The target is a DUF721 domain-containing protein from Bacteroidota, possibly one domain of a longer chain. The binder is a nanobody of 121 residues. Everything here about structure or binding is a computer prediction; no assay stands behind it.

Target sequence: MRKEHIQPIGDILKEYLKVFRLQSKIDETTLITSWKQVLGPSINSYTRDLSIRNKILYVSLTSSALRNELMLMRTRLIKELNDVVGTDVIEDIKFR

Starting nanobody: QVQLQESGGGLVQAGGSLRLSCAASGRISSDDSMGWFRQAPGKEREFVAAIDWSTGDTNYADSVKGRFTISRDNAKNTVYLQMNSLKPEDTAVYYCAAMRLGSSNVLKHYWGQGTQVTVSS

In silico complex, binder last:
Amino acid sequence: MRKEHIQPIGDILKEYLKVFRLQSKIDETTLITSWKQVLGPSINSYTRDLSIRNKILYVSLTSSALRNELMLMRTRLIKELNDVVGTDVIEDIKFR
Amino acid sequence: QVQLQESGGGLVQAGGSLRLSCAASGRISSDDSMGWFRQAPGKEREFVAAIDWSTGDTNYADSVKGRFTISRDNAKNTVYLQMNSLKPEDTAVYYCAAMRLGSSNVLKHYWGQGTQVTVSS
């Protein structure tokens, strides 16, 4: 006969936070690796670095002209990148 | 193919207001972002404001936040830029633009011919 596992409330909270943190990291990695898919190889070749902090995607580009033009697309890019992941990973993009 | 035509530019004193219009001929897609760039003499073209055609979501350059308001009229295929509290540094040729990612994820863009805005001190 199997004994049911009973967890104290503190243990349940720890397990929930661990799963949430892992899922968030997976989602962020998926978004970052989808950049080439969404933007294409040409724009990707100007992309120096991508990182996510506090639901903000930071994009470092080697072209100031491209950086300026992508500002027109900022809200569309947020939607397209989140749609690839299937959840709202980011709420803003900052081009640097 | 989209053709863009700006209007509403002119000469205005500092602190004044102007409203720019950009009429599009041809089909505007629900995936389009439209907006305004500007170019002062001897400077690179810079982003001013954008609006997503389908959602109406807006985005502004920091230098114009709180002073400029972008809007659209879907029935007239037109975007507007209401420019308030104008400063001499706002003097530039203002270009309407439309942009989208194409089917092969290539950025497609369309530009108007520009309208001059001159802000005198």

The starting design sits on a mostly helical face of the target. The main surface is the helix carrying the target's Asn68, Glu69, Leu72, Met73 and Arg76, and a second patch lies around the target's Gln37 and Val38.

The middle of the contact is greasy. The binder's Ser33 (CDR1), Ala50 (CDR2), Met99 (CDR3) and framework residues Phe37 and Phe47 all lie against the target's Leu72, and some of them reach Met71 or Met73 as well. To one side, the target's Arg76 is held by polar groups: Asp31 and Asp52 form salt bridges with it, Ser54 hydrogen-bonds to it, and the backbone of Ser30 adds another hydrogen bond. In CDR2, Asn59 bonds to the target's Arg74 and to the backbone of Met71. In CDR3, Asn105 bonds to the backbone of the target's Gln37 and rests on Val38, while His109 sits nearer the target's Glu69.

Each step below is compared with the best design so far, the incumbent, which at first is this starting design.

### Step 1: M99Q

Met99 sits in CDR3, with its side chain against the target's Glu69, Leu72 and Met73. The swap replaces it with glutamine, similar in length but polar.

The variant scores far below the incumbent, which stays in place. The model gives no trustworthy placement for Gln99, so its contacts cannot be read. A likely reason is that a polar amide is a poor substitute for a greasy side chain beside Leu72 and Met73.

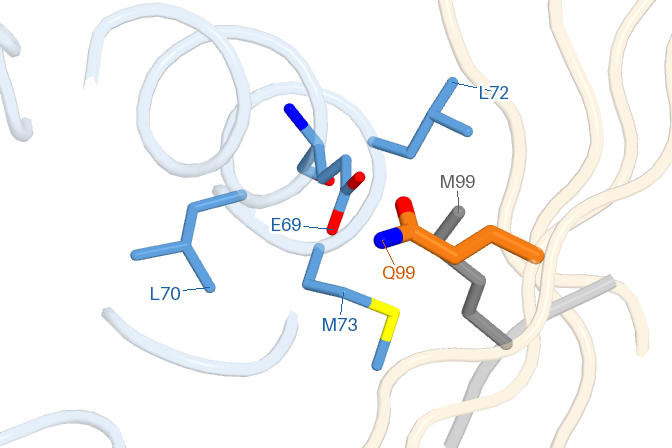
Close-up of M99Q, with the old side chain in gray, the new one in orange and the target's Glu69, Leu70, Leu72 and Met73 in blue. In every panel, a dashed line is a polar contact in that particular model; a bond that most other predictions lack is treated as absent in the text.

### Step 2: S33K

Ser33, in CDR1, is a small residue resting on the target's Leu72 and Met73. The swap puts a long, positively charged lysine there.

Lysine is predicted to diminish binding by a wide margin, and the starting design remains the incumbent. No reliable position emerges for Lys33. The side chain is both much larger than serine and charged, and either property could be unwelcome against two hydrophobic residues.

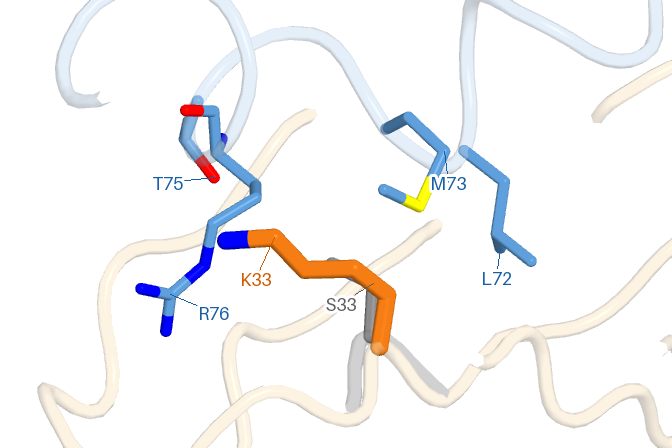
Close-up of S33K, laid onto the earlier design's pose, with the target's Leu72, Met73, Thr75 and Arg76.

### Step 3: A50W

Ala50, in CDR2, touches the target's Leu72 with its single methyl group. The swap installs tryptophan, the largest side chain of all.

By the score, the variant is far inferior, and the incumbent is unchanged. Trp50 has no dependable modelled position. Its contact partner is hydrophobic, so polarity is an unlikely culprit; size is the more probable one.

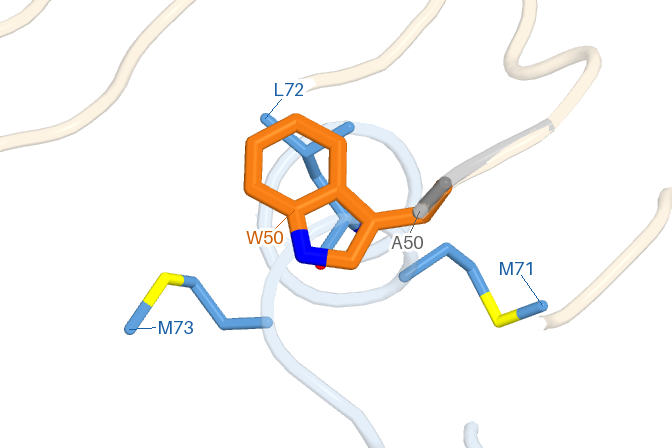
Close-up of A50W, laid onto the earlier design's pose, with the target's Met71, Leu72 and Met73.

### Step 4: D31W and N105E

Two swaps arrive together. In CDR1, Asp31, which forms a salt bridge with the target's Arg76, becomes tryptophan. In CDR3, Asn105, which bonds to the backbone of the target's Gln37 and rests on Val38, becomes glutamate.

The pair scores level with the incumbent, so the starting design is kept. Trp31 makes no lasting contact with the target, and Glu105 only grazes Leu39, Gly40 and Pro41. Elsewhere, the binder's Leu101 now settles against the target's Met73. That new contact may help offset the lost ones, but the two swaps cannot be judged separately.

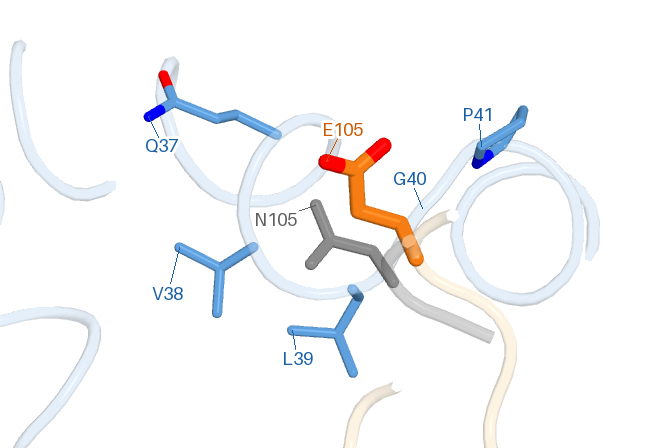
Close-up of N105E, with the target's Gln37, Val38, Leu39, Gly40 and Pro41.

### Step 5: R100I and N105D

Both swaps are in CDR3. Arg100, which just brushes the target's Met73, becomes isoleucine. Asn105, with its bond to the backbone of Gln37 and its contact with Val38, becomes aspartate, close to it in size but negatively charged.

This double variant is predicted to bind much worse, and the incumbent holds. Neither new residue is placed with confidence, so the contacts don't explain the drop. Negative charge at 105 is not a sufficient explanation, since Glu105 was tolerated alongside D31W. The fault could lie with either swap or with the combination.

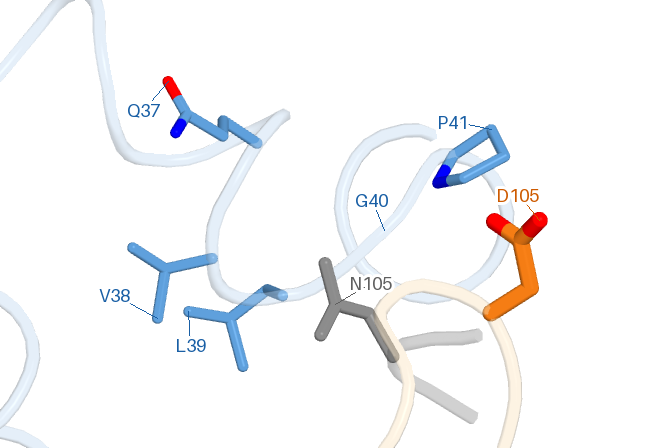
Close-up of N105D, laid onto the earlier design's pose, with the target's Gln37, Val38, Leu39, Gly40 and Pro41.

### Step 6: T58G

Thr58, in CDR2, lightly touches the target's Thr75. The swap to glycine removes its side chain.

The result is far below the incumbent by the score, and the starting design stays. Gly58 has no steady contact, and its neighbours change too. Asn59 gains a hydrogen bond to the target's Thr75 but loses the one to the backbone of Met71, Asp57 leaves Thr75, and Phe37 leaves Glu69. Glycine makes a chain more flexible, which may loosen this part of CDR2; the slight contact of Thr58 itself seems too little to account for so large a drop.

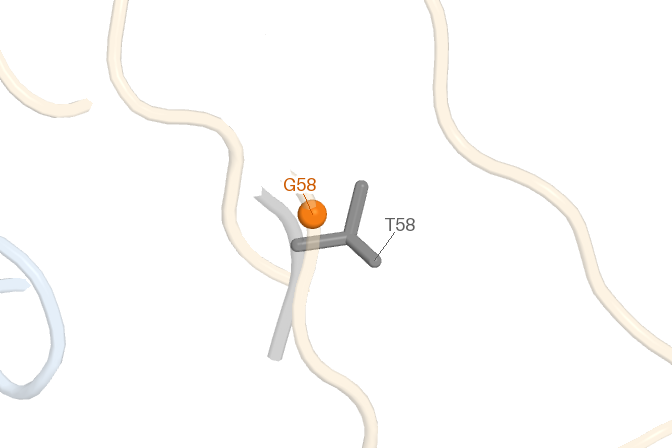
Close-up of T58G, where no target residue is close enough to be drawn.

### Step 7: S33Y

Position 33 comes up again, with Ser33 still against the target's Leu72 and Met73. This time the swap is to tyrosine, large and aromatic but uncharged.

Tyrosine is predicted to weaken binding greatly, and the incumbent does not change. As with Lys33, the model cannot place the new side chain convincingly. Charge cannot be blamed here, so the shared feature of the two variants, bulk, becomes the likelier problem at this position.

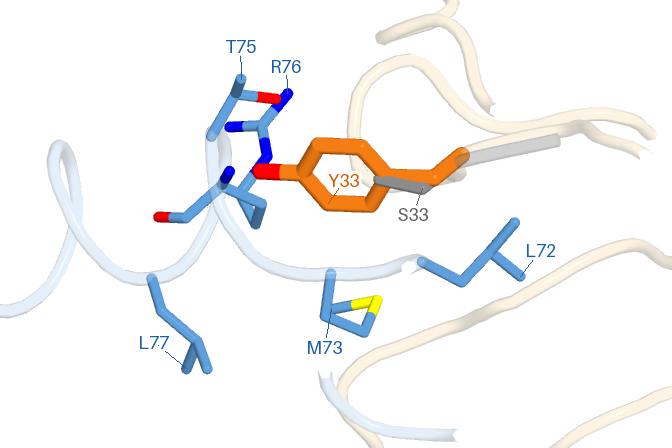
Close-up of S33Y, laid onto the earlier design's pose, with the target's Leu72, Met73, Thr75, Arg76 and Leu77.

### Step 8: M34V and N105S

In CDR1, Met34, which only skims the target's Leu72, becomes valine. In CDR3, Asn105, bonded to the backbone of Gln37 and resting on Val38, becomes the smaller serine.

The double variant is superior by the score and becomes the new incumbent, carrying Val34 and Ser105 forward. Val34 skims Leu72 just as Met34 did. Ser105 hydrogen-bonds to the backbone of the target's Val38. Around them, the binder's Leu101 gains contact with Met73 and Leu107 with Glu69, while Asn59 loses its bond to the backbone of Met71. The added CDR3 contacts may contribute, but the gain belongs to the pair.

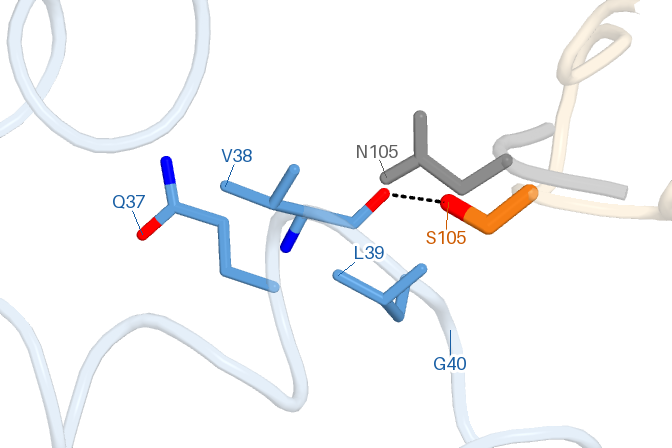
Close-up of N105S, with the target's Gln37, Val38, Leu39 and Gly40.

### Step 9: M99Y

In the new incumbent, Met99 still lies against the target's Glu69, Leu72 and Met73. The swap replaces it with tyrosine, which is bulkier and aromatic, with a polar hydroxyl.

Here tyrosine scores far below the incumbent, which is retained. Tyr99 keeps its contact with Leu72 and Met73 but not with Glu69, and the binder's Phe37 and Leu107 part from Glu69 too. The larger side chain may disturb the packing around that glutamate in this version of the binder.

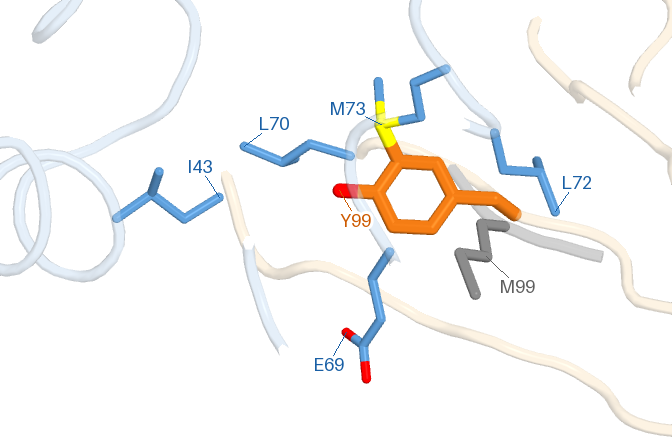
Close-up of M99Y, with the target's Ile43, Glu69, Leu70, Leu72 and Met73.

### Step 10: G102S

Gly102, in CDR3, has no steady contact with the target. The swap to serine adds a small polar side chain.

The score barely moves, and the incumbent is kept. Ser102 finds no steady partner either, though the binder's Leu107 loses its contact with Glu69. A small change at a residue that does not touch the target would be expected to matter little.

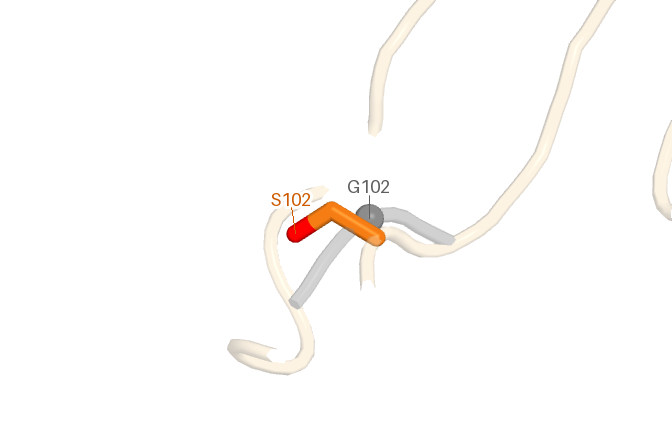
Close-up of G102S, where no target residue is close enough to be drawn.

### Step 11: R100K and S105N

Arg100, brushing the target's Met73, becomes lysine, which keeps the positive charge. Ser105, bonded to the backbone of Val38, goes back to the asparagine of the starting design.

The variant is on a par with the incumbent, which stays. Lys100 brushes Met73 as arginine did, while Asn105 loses the bond to Val38 and rests on the target's Gly40. Position 105 seems able to use either small polar residue, although a compensating effect from Lys100 can't be excluded.

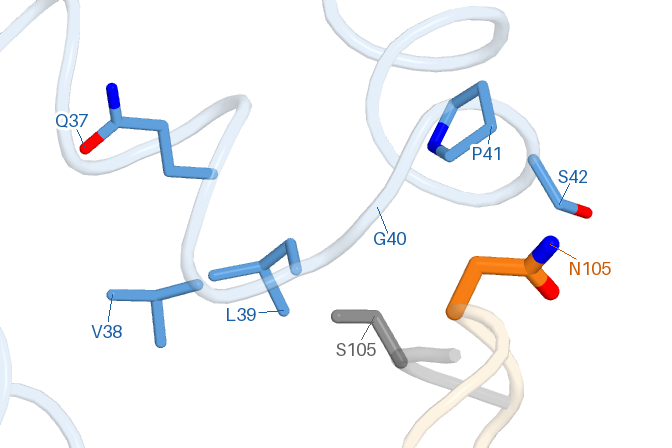
Close-up of S105N, with the target's Gln37, Val38, Leu39, Gly40, Pro41 and Ser42.

### Step 12: D52W and S105H

In CDR2, Asp52, which forms a salt bridge with the target's Arg76, becomes tryptophan. In CDR3, Ser105, bonded to the backbone of Val38, becomes histidine.

Together these are predicted to bind far worse, leaving the incumbent as it was. Neither Trp52 nor His105 gets a believable placement. Tryptophan has no negative charge to pair with Arg76, which may be part of the loss, but His105 could share the blame.

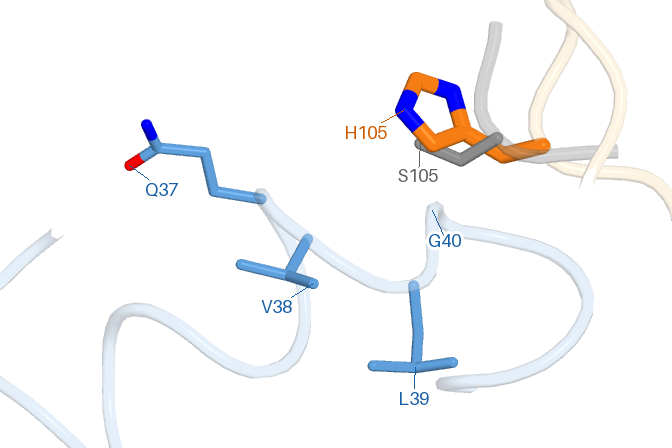
Close-up of S105H, with the target's Gln37, Val38, Leu39 and Gly40.

### Step 13: H109R

His109, late in CDR3, hydrogen-bonds to the target's Glu69. The swap is to arginine, longer and reliably positive.

Arginine is predicted to boost binding, and the variant becomes the incumbent, with Arg109 joining Val34 and Ser105. Arg109 forms a salt bridge with Glu69 and lies against it. Ser105 also gains a bond to the backbone of Gln37, while the backbone bond from Arg45 to Asn68 and the contact of Leu107 with Glu69 disappear. This swap came alone, so the gain is its own, probably through the pairing of opposite charges.

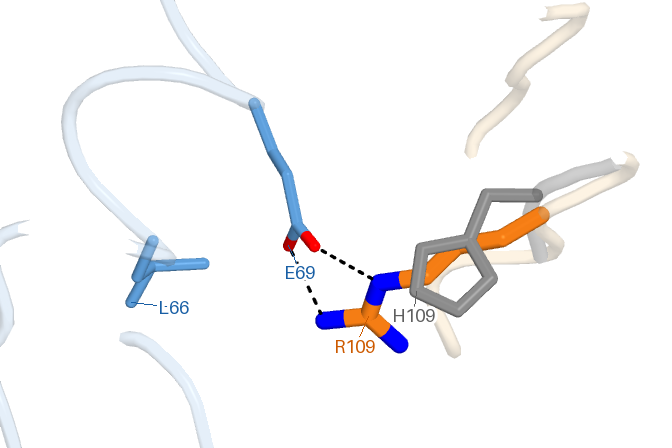
Close-up of H109R, with the target's Leu66 and Glu69.

### Step 14: S30V and G35S

Both swaps are in CDR1. Ser30, whose backbone hydrogen-bonds to the target's Arg76, becomes valine. Gly35, which slightly touches Leu72, becomes serine.

The pair falls far below the incumbent, which remains. Val30 keeps the backbone bond to Arg76, and Ser35 slightly touches Glu69, but the whole binder shifts on the target. Ser33 loses Leu72 and Met73, Phe37 exchanges Asn68 for Ala65, and Phe47 gains contact with Ala65 and Asn68. The loss of the central contacts fits the poor score. The added side chain at 35 may be what pushes the binder aside, but the swaps were not separated.

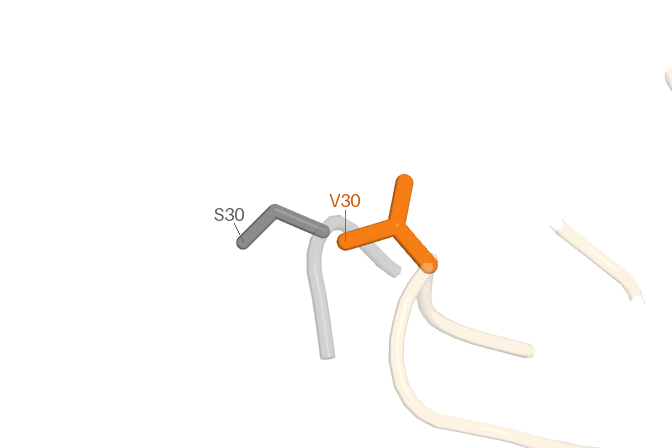
Close-up of S30V, where no target residue is close enough to be drawn.

### Step 15: S30Q and R109N

Ser30, again bonded to Arg76 through its backbone, becomes glutamine. Arg109, with its salt bridge to the target's Glu69, becomes asparagine, which is shorter and uncharged.

The double variant is predicted to bind worse, and the incumbent stands. Gln30 keeps the backbone bond, while Asn109 has only a hydrogen bond to Glu69. Asp31 forms a salt bridge with Arg76 and Leu107 touches Glu69, but Ser105 loses its bond to the backbone of Gln37. Losing the charge pairing at 109 is a plausible cause, though Gln30 came along with it.

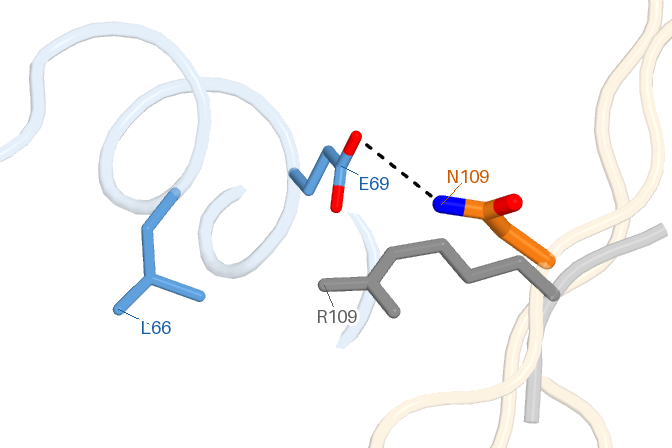
Close-up of R109N, with the target's Leu66 and Glu69.

### Step 16: M99Y

The swap from step 9 returns, now with Arg109 in the background. Met99 again rests on the target's Glu69, Leu72 and Met73, and becomes tyrosine.

This time the variant matches the incumbent, which is kept. Tyr99 touches all three residues and adds a hydrogen bond to Glu69. Asp31 forms a salt bridge with Arg76, while Leu101 loses contact with Leu39. The new background may let tyrosine stay beside Glu69, where before it did not.

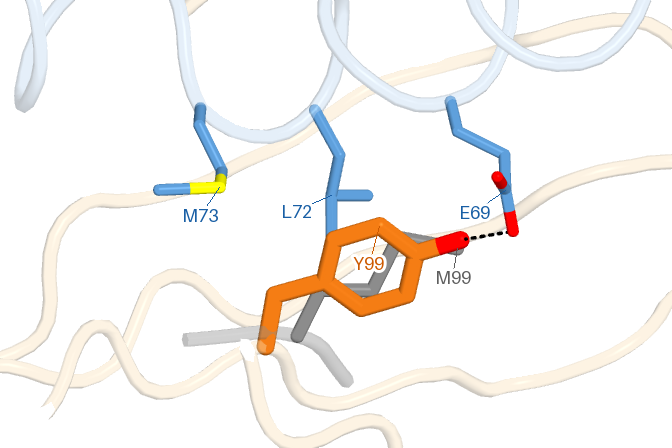
Close-up of M99Y, with the target's Glu69, Leu72 and Met73.

### Step 17: S29F and M99Y

Ser29, in CDR1, has no steady contact with the target and becomes phenylalanine. Met99, on Glu69, Leu72 and Met73, becomes tyrosine once more.

The score is essentially that of the incumbent, so nothing is carried forward. Phe29 finds no steady contact. Tyr99 again touches its three neighbours and bonds to Glu69. Several contacts vanish: the backbone bond from Ser30 to Arg76, Leu101 on Leu39, and the bond from Ser105 to the backbone of Val38. The contacts don't show why these losses leave the score unmoved.

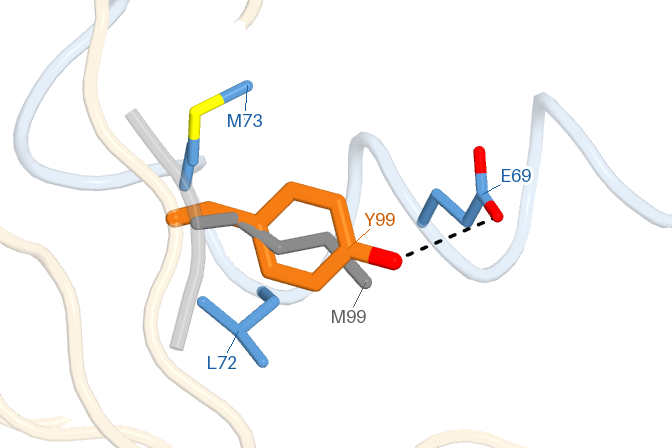
Close-up of M99Y, made together with S29F, with the target's Glu69, Leu72 and Met73.

### Step 18: G102S

Gly102, still without a steady contact, becomes serine as in step 10, now with Arg109 present.

Again there is no real difference in score, and the incumbent is unchanged. Ser102 makes no steady contact, and no others change. The position appears to lie outside the working interface.

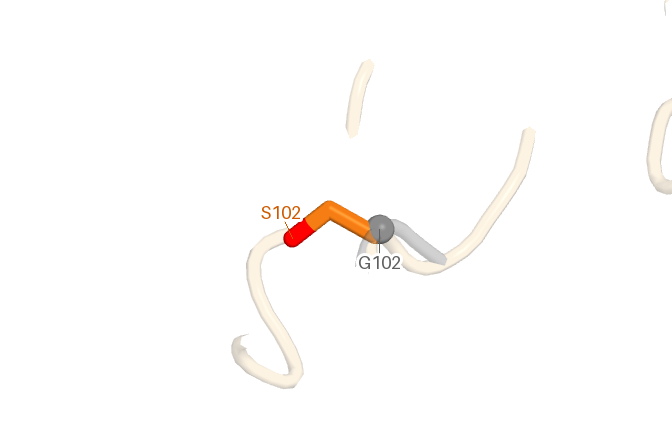
Close-up of G102S, where no target residue is close enough to be drawn.

### The best design

The best design is the one reached at step 13. It differs from the start by M34V, N105S and H109R, and it scores far above it.

Final nanobody: QVQLQESGGGLVQAGGSLRLSCAASGRISSDDSVGWFRQAPGKEREFVAAIDWSTGDTNYADSVKGRFTISRDNAKNTVYLQMNSLKPEDTAVYYCAAMRLGSSSVLKRYWGQGTQVTVSS

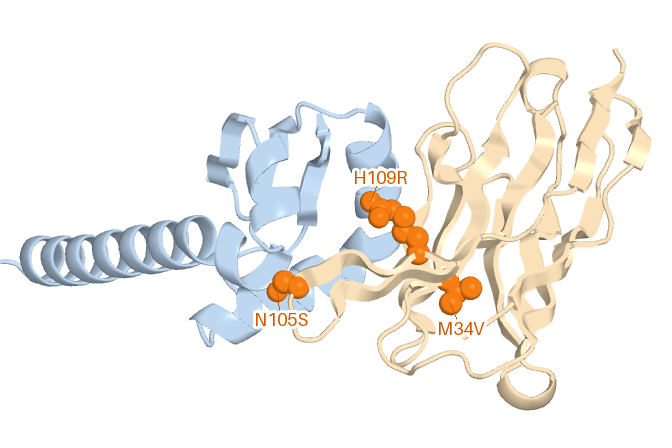
The whole final complex, with the target in pale blue, the binder in pale orange and the side chains that differ from the start as orange spheres.

### What this target wants from a binder

The predictions favor a close, greasy fit over the target's Leu72 and Met73, framed by charges that match Arg76 and Glu69.

At the center, keep positions 33 and 50 small. Lysine and tyrosine both fail badly at 33, as does tryptophan at 50. Position 99 favors a side chain that can lie on Leu72 and Met73. Methionine does so throughout, glutamine fares far worse, and tyrosine holds level only once Arg109 is present. Phe37 and Phe47 also cover this center but were never varied, so their importance is inferred from contacts alone.

At the target's Glu69, a positive side chain at 109 is the clearest gain: arginine improves on histidine by itself. Asparagine there does worse, though only in company with S30Q.

At the target's Arg76, acidic and polar groups suit the charge. Asp52 is worth keeping, although its one replacement came with S105H. Asp31 looks less critical, since a pair that removed it held level.

Near the target's Gln37 and Val38, a small polar residue at 105 is a sound choice. Serine is in the best design and asparagine scores similarly, but every swap there was paired with another, so the preference is tentative. Aspartate and histidine appear only in pairs that did far worse.

Away from direct contact, keep Thr58, because glycine there is costly. Be wary of changing Gly35, whose one swap, made with S30V, came with a shifted binder. Position 102 accepts serine without gain, so effort is better spent elsewhere.